Biochemist: The target is cytochrome C: MHVISWGLISLLSVSLYAAPSGETLFQGNCVTCHDYTKTLSAPAIKEIQARYKNVFQTKEAFVSFTVRWLNAPDAKRAILQDAVKKFELMPTIGVDQESLEAIAEFLYDGSF

The starting nanobody, numbered sequentially, is: QVKLQESGGGLVQPGGSLRLSCASSVPIDDLLSMGWYRQAPGKQRELVAGIFNNGLTDYADSVKGRFTISRDDAKNTVFLQMNSLTTEDTAVYYCNAGLISGINYYQYWGQGTQVTVSS

A model of the two together, with the target as the first chain:
Amino acid sequence: MHVISWGLISLLSVSLYAAPSGETLFQGNCVTCHDYTKTLSAPAIKEIQARYKNVFQTKEAFVSFTVRWLNAPDAKRAILQDAVKKFELMPTIGVDQESLEAIAEFLYDGSF
Amino acid sequence: QVKLQESGGGLVQPGGSLRLSCASSVPIDDLLSMGWYRQAPGKQRELVAGIFNNGLTDYADSVKGRFTISRDDAKNTVFLQMNSLTTEDTAVYYCNAGLISGINYYQYWGQGTQVTVSS
Repeated sequence: MHVISWGLISLLSVSLYAAPSGETLFQGNCVTCHDYTKTLSAPAIKEIQARYKNVFQTKEAFVSFTVRWLNAPDAKRAILQDAVKKFELMPTIGVDQESLEAIAEFLYDGSF
Repeated sequence: QVKLQESGGGLVQPGGSLRLSCASSVPIDDLLSMGWYRQAPGKQRELVAGIFNNGLTDYADSVKGRFTISRDDAKNTVFLQMNSLTTEDTAVYYCNAGLISGINYYQYWGQGTQVTVSS
């Protein structure tokens, strides 16, 4: 009769660091100026989303344009030209490409 | 006021190719976008392809890999290269331009050019 030895299965704890959500990244980088619903020092995100969706027929176009804008704001290529005139050109935020994509996807998918 | 003139439509066999052109009355660098929509009988007008002033392109899923949009700023013209055509591509193709002016977004449309894919 073989005694069944209870072998300790060593469970290696794999700590997975989840990338921050687009919402978290937006709140850490953007909400100082961009309220969700009120246009105070910059356009409300609800207005930006609505005007961008009127221009861009697909999520891919919306996201790609937003990422390029966030990397290098350009008054000639602004969707909200009135906002640039009223509030001046938005400064560049210093975040990596993947974070900009996550922010842009949040701006598309969010409910404001 | 932006005026758009399409050309290049016609009859082609399945598997064939066509190249559409759309000439703009204004510099296309001053427009936000130009593109192509199509409407088959009994269907709603749908996006085919768009190109923005920053070079970004947008395609309907049904045409990805078969159609290519391009622009020639010197000629104020946008092109749609259509390859591997099927009967489901039969439609009137409309050139579209988008213009931002202040708070307003204006769209302009060409008269349409017929594309017929048939044996």

Structural biologist: Every structure and effect on binding here is a computed best guess, not a measurement.

Biochemist: Would p.Ile100Leu, in the binder's CDR3, help or hurt the interaction?

Structural biologist: Neither, really, in the prediction. Isoleucine rests against target Ile79 and Gln81, while leucine keeps only Ile79. A similarly sized hydrophobic side chain seems to suffice. The starting design remains our baseline.

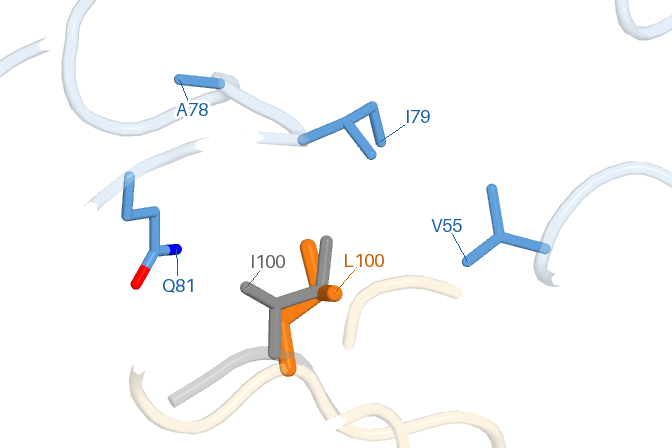
The p.Ile100Leu swap near target Ile79 and Gln81, with the old side chain gray, the new one orange and target residues blue. Throughout, dashed lines are the polar contacts of just the one model drawn; the description keeps to bonds found in a majority of the models.

Biochemist: Classify p.Phe52Ala in CDR2 plus p.Tyr105Thr in CDR3 as affinity-enhancing, affinity-reducing or neutral.

Structural biologist: Predicted to be strongly affinity-reducing. In the baseline, Phe52 meets target Phe56, and Tyr105 lies against target Asn54 and Val55. Removing both rings probably sacrifices too much packing, but the mutant cannot be placed reliably, so I can't divide the blame.

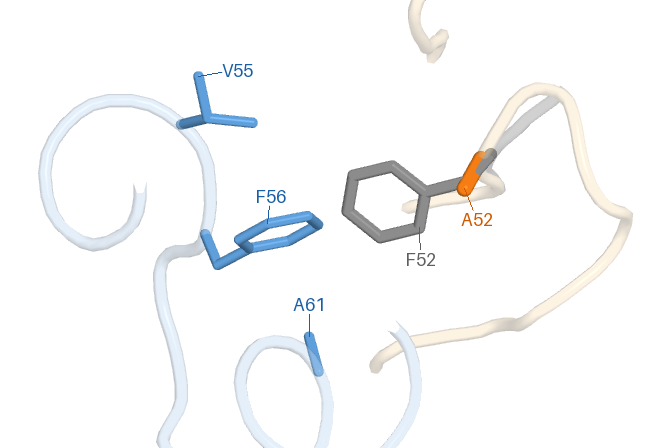
The p.Phe52Ala swap overlaid on the earlier design's pose, near target Val55, Phe56 and Ala61.

Biochemist: Does the mutant with p.Asp58Glu in CDR2 and p.Ile103Pro in CDR3 bind more tightly than the baseline?

Structural biologist: Yes, more tightly, as modelled. Binder Asp58 hydrogen-bonds to target Thr58 but sits near the like charge of Glu60. The longer glutamate keeps that bond, adds bonds to the backbone of target Gln57 and Thr58, and avoids the close charge. Binder Pro103 touches target Asp82, as isoleucine does. The contacts suggest the glutamate matters more, though neither swap is isolated. Both carry forward.

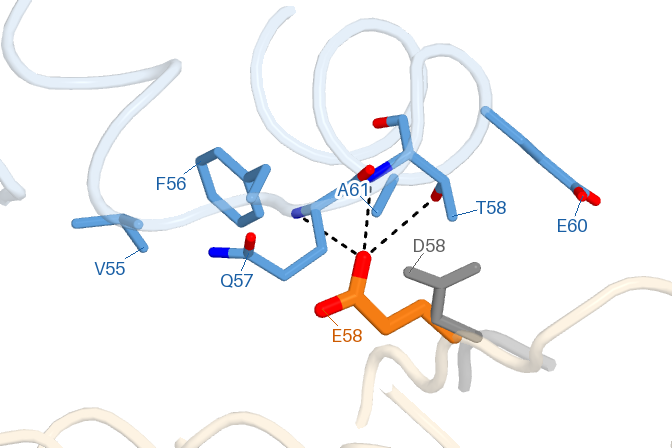
The p.Asp58Glu swap near target Gln57, Thr58 and Glu60.

Biochemist: Tell me if p.Tyr105Asp compromises binding.

Structural biologist: Yes, predicted binding is badly compromised. Aspartate forms a salt bridge with target Arg51 but gives up the ring's contacts with target Asn54 and Val55. The charge pair apparently cannot replace that packing.

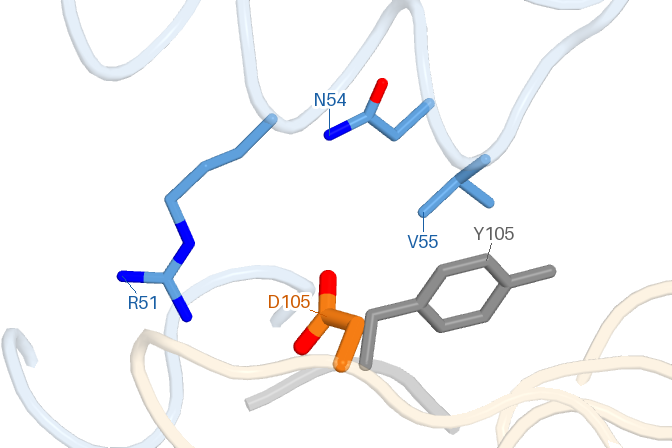
The p.Tyr105Asp swap near target Arg51, Asn54 and Val55.

Biochemist: Would p.Tyr59Trp in CDR2, together with p.Tyr105Glu, help or hurt?

Structural biologist: Hurt, and by a lot, the prediction says. Either ring at binder position 59 only grazes target Thr58. Glu105 pairs with target Arg51 and hydrogen-bonds to target Asn54, but loses Val55. The salt bridge from binder Lys64 to target Glu60 also goes. Given the aspartate result, I suspect the missing Tyr105.

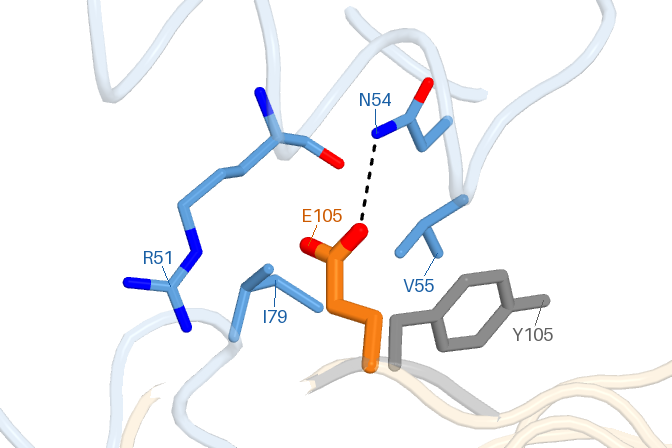
The p.Tyr105Glu swap near target Arg51, Asn54 and Val55.

Biochemist: How would you classify p.Asn53Ser with p.Glu58Phe, both in CDR2?

Structural biologist: Sharply affinity-reducing, as computed. Baseline Asn53 touches target Arg77 and makes a backbone hydrogen bond to it. Phenylalanine cannot supply glutamate's side-chain bonds to target Gln57 and Thr58, a plausible cost, but the mutant's placement is too uncertain to read new contacts.

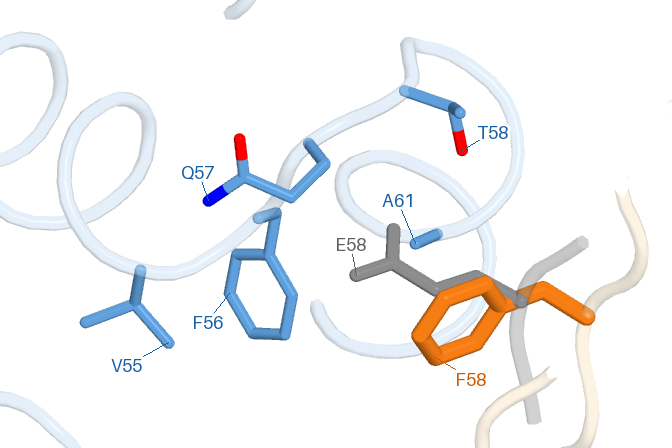
The p.Glu58Phe swap near target Phe56, Gln57 and Thr58.

Biochemist: Does the CDR2 mutant with p.Phe52Tyr and p.Leu56Arg bind more tightly than the baseline?

Structural biologist: No, it is expected to bind far less tightly. Binder Leu56 nestles among target Ala61, Ser64, Phe65 and Arg68. Arginine would bring bulk and positive charge near Arg68, while tyrosine adds a hydroxyl near target Phe56. Either could interfere, and no dependable arrangement emerges to show which.

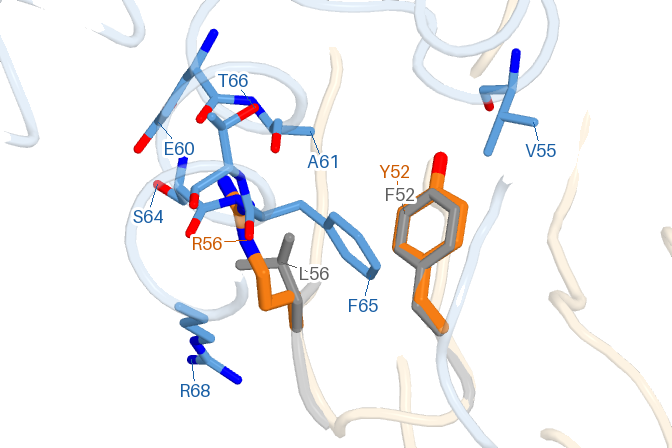
The p.Leu56Arg and p.Phe52Tyr swaps overlaid on the earlier design's pose, near target Ala61, Phe65 and Arg68.

Biochemist: Tell me if p.Ile100Thr with p.Gly102Lys, both in CDR3, compromises binding.

Structural biologist: Yes, severely, in the prediction. The smaller, more polar threonine only skims target Ala78, Ile79 and Gln81, where isoleucine packs against the last two. Binder Gly102 brushes target Arg51, Gln81 and Asp82, whereas lysine finds no stable partner. Lost packing and altered loop shape may both contribute.

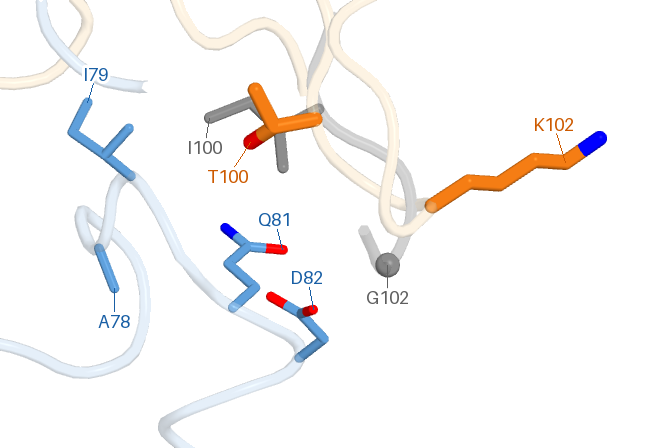
The p.Ile100Thr and p.Gly102Lys swaps near target Ile79, Gln81 and Asp82.

Biochemist: Would p.Ile100Leu help or hurt on the present baseline?

Structural biologist: Neither, by the prediction. Leucine keeps both target Ile79 and Gln81 this time. Binder Asp29 loses its salt bridge to target Lys76, and binder Asn54 leaves target Phe65, with no evident cost. Ile100 stays.

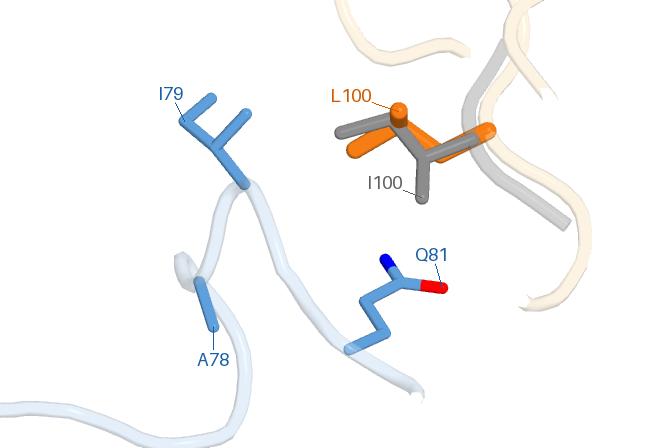
The p.Ile100Leu swap near target Ala78, Ile79 and Gln81.

Biochemist: Classify p.Leu32Phe, in CDR1.

Structural biologist: Affinity-enhancing, as modelled. Phenylalanine retains leucine's contacts with target Val55 and Ile79 and also reaches Phe56 and Phe65, probably filling this hydrophobic patch better. Binder Ile100 and Gly102 gain backbone hydrogen bonds to target Gln81, and target Ala61 now meets binder Phe52 instead of Leu56. This becomes the baseline.

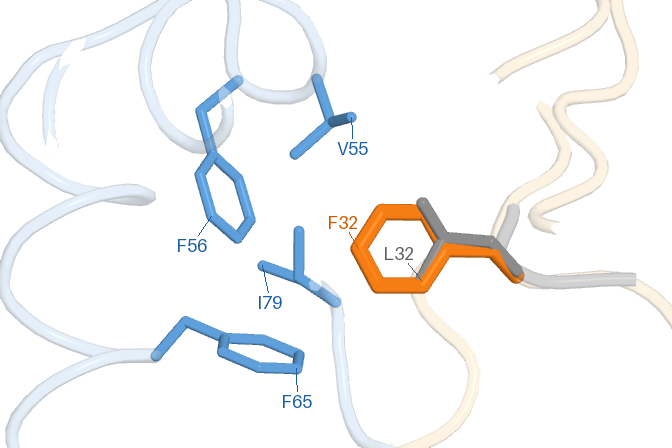
The p.Leu32Phe swap near target Val55, Phe56, Phe65 and Ile79.

Biochemist: Does p.Asp29Ala in CDR1, with p.Gly102Ser, make it bind more tightly?

Structural biologist: No, predicted binding is much weaker. Alanine cannot make Asp29's salt bridge to target Lys76, and serine might disturb the backbone bond from Gly102 to target Gln81. That bridge also vanishes in a neutral mutant, which points tentatively to the glycine, but there is no trustworthy structure of this complex to check.

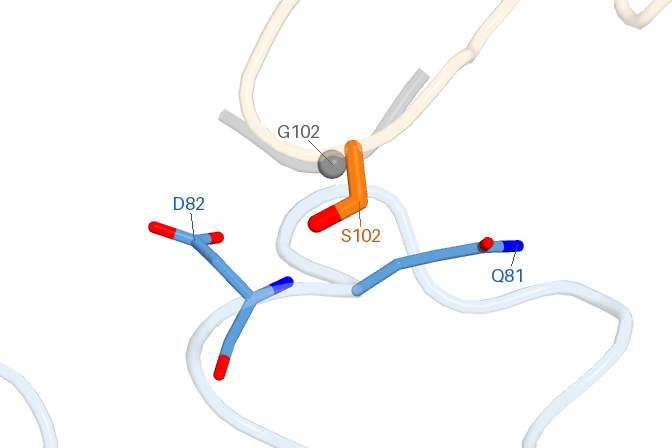
The p.Gly102Ser swap near target Gln81 and Asp82.

Biochemist: Tell me if p.Phe52Val with p.Asn54Phe, both in CDR2, compromises binding.

Structural biologist: It doesn't; it is predicted to strengthen it. Binder Val52 keeps target Phe56 but loses Ala61. Binder Phe54 keeps target Phe65 and trades asparagine's packing and backbone bond with Arg68 for contact with Arg77. Binder Leu56 regains target Ala61 and Glu58 reaches target Phe56, while binder Phe32 loses both target phenylalanines and Asn53 its backbone bond to target Arg77. Moving the aromatic bulk along the loop may improve the fit, but the credit belongs to the pair. Both join the baseline.

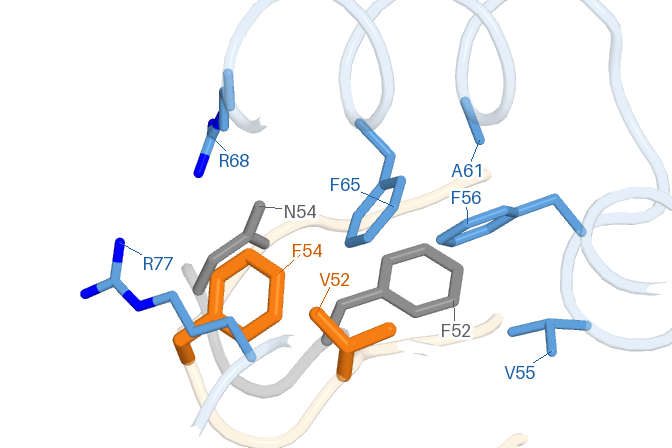
The p.Asn54Phe and p.Phe52Val swaps near target Phe56, Phe65 and Arg77.

Biochemist: Would p.Phe32Thr help or hurt?

Structural biologist: Hurt, according to the prediction. The ring covers target Val55 and Ile79, whereas threonine hardly reaches Val55. Binder Leu56 and Ile100 also lose some packing, which new contacts from Glu58 and Gly102 apparently don't offset. The patch seems to need hydrophobic bulk, and Phe32 stays.

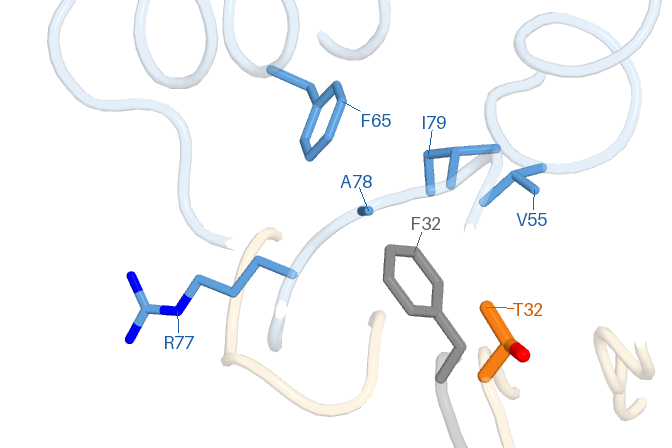
The p.Phe32Thr swap near target Val55 and Ile79.

Biochemist: How would you classify p.Val52Leu?

Structural biologist: Neutral for predicted affinity. Leucine keeps target Phe56 and adds Phe65. Binder Glu58 gains packing against target Gln57 and Thr58, while binder Leu56 loses target Ala61. The contacts don't explain why the extra packing brings no gain. Val52 stays.

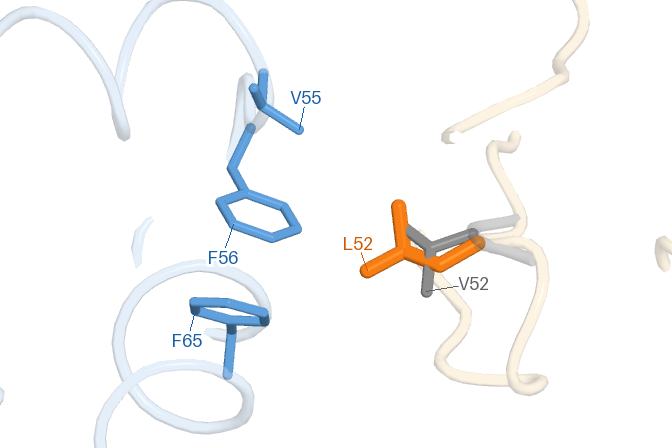
The p.Val52Leu swap near target Val55, Phe56 and Phe65.

Biochemist: Does the p.Pro103Arg mutant bind more tightly than the baseline?

Structural biologist: No, about as tightly, as computed. Proline only brushes target Arg51 and Asp82. Arginine forms salt bridges with target Glu47 and Asp82 but approaches the positive Arg51, which may cancel the benefit. Pro103 stays.

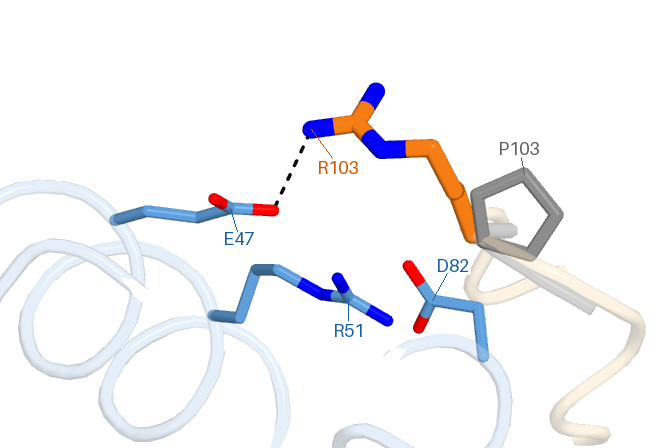
The p.Pro103Arg swap near target Glu47, Arg51 and Asp82.

Biochemist: Tell me if p.Phe32Leu with p.Phe54Asn compromises binding.

Structural biologist: Yes, predicted binding falls steeply. Binder Leu32 still meets target Val55 and Ile79, and binder Asn54 still meets target Phe65 and Arg77, though Glu58 loses target Phe56. Such similar contacts hardly explain the drop. Perhaps, with valine at binder position 52, losing both rings leaves the interface underfilled.

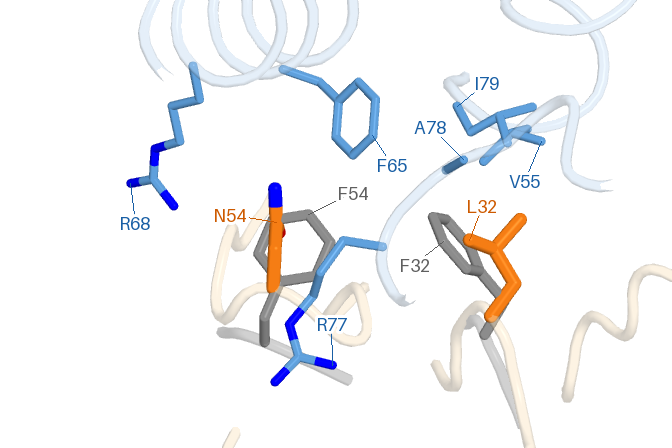
The p.Phe32Leu and p.Phe54Asn swaps near target Val55, Phe65, Arg77 and Ile79.

Biochemist: Which design comes out best overall?

Structural biologist: The one carrying p.Leu32Phe, p.Phe52Val, p.Asn54Phe, p.Asp58Glu and p.Ile103Pro. Its interface is confidently modelled, and it is predicted to bind far better than the start. Its sequence is: QVKLQESGGGLVQPGGSLRLSCASSVPIDDLFSMGWYRQAPGKQRELVAGIVNFGLTEYADSVKGRFTISRDDAKNTVFLQMNSLTTEDTAVYYCNAGLISGPNYYQYWGQGTQVTVSS

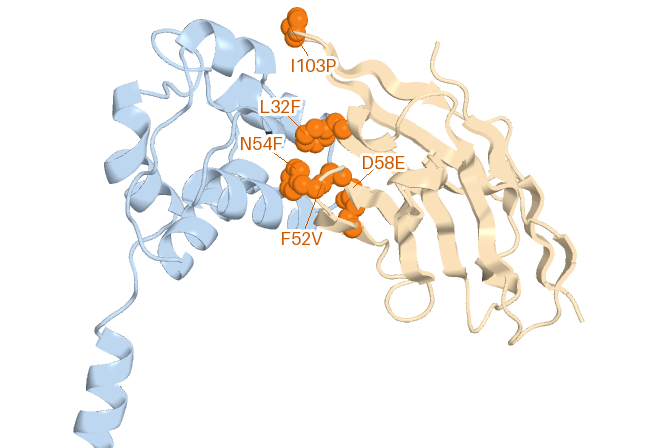
The final complex, with the target pale blue, the binder pale orange and side chains that differ from the start as orange spheres.

Biochemist: So what does this target want from a binder?

Structural biologist: The predictions favor hydrophobic cover for target Val55, Phe56, Phe65 and Ile79. On the binder, that means phenylalanine at 32, phenylalanine at 54 paired with valine or leucine at 52, leucine at 56, isoleucine or leucine at 100, and tyrosine at 105. They also favor glutamate at 58, hydrogen-bonded to target Gln57 and Thr58. Binder position 103 is more tolerant, accepting proline or arginine.

They disfavor a small polar residue at binder position 32, and trading the Tyr105 ring for a salt bridge. Replacing binder Gly102, putting arginine at 56 or putting phenylalanine at 58 also looks risky, though each is seen only alongside another swap.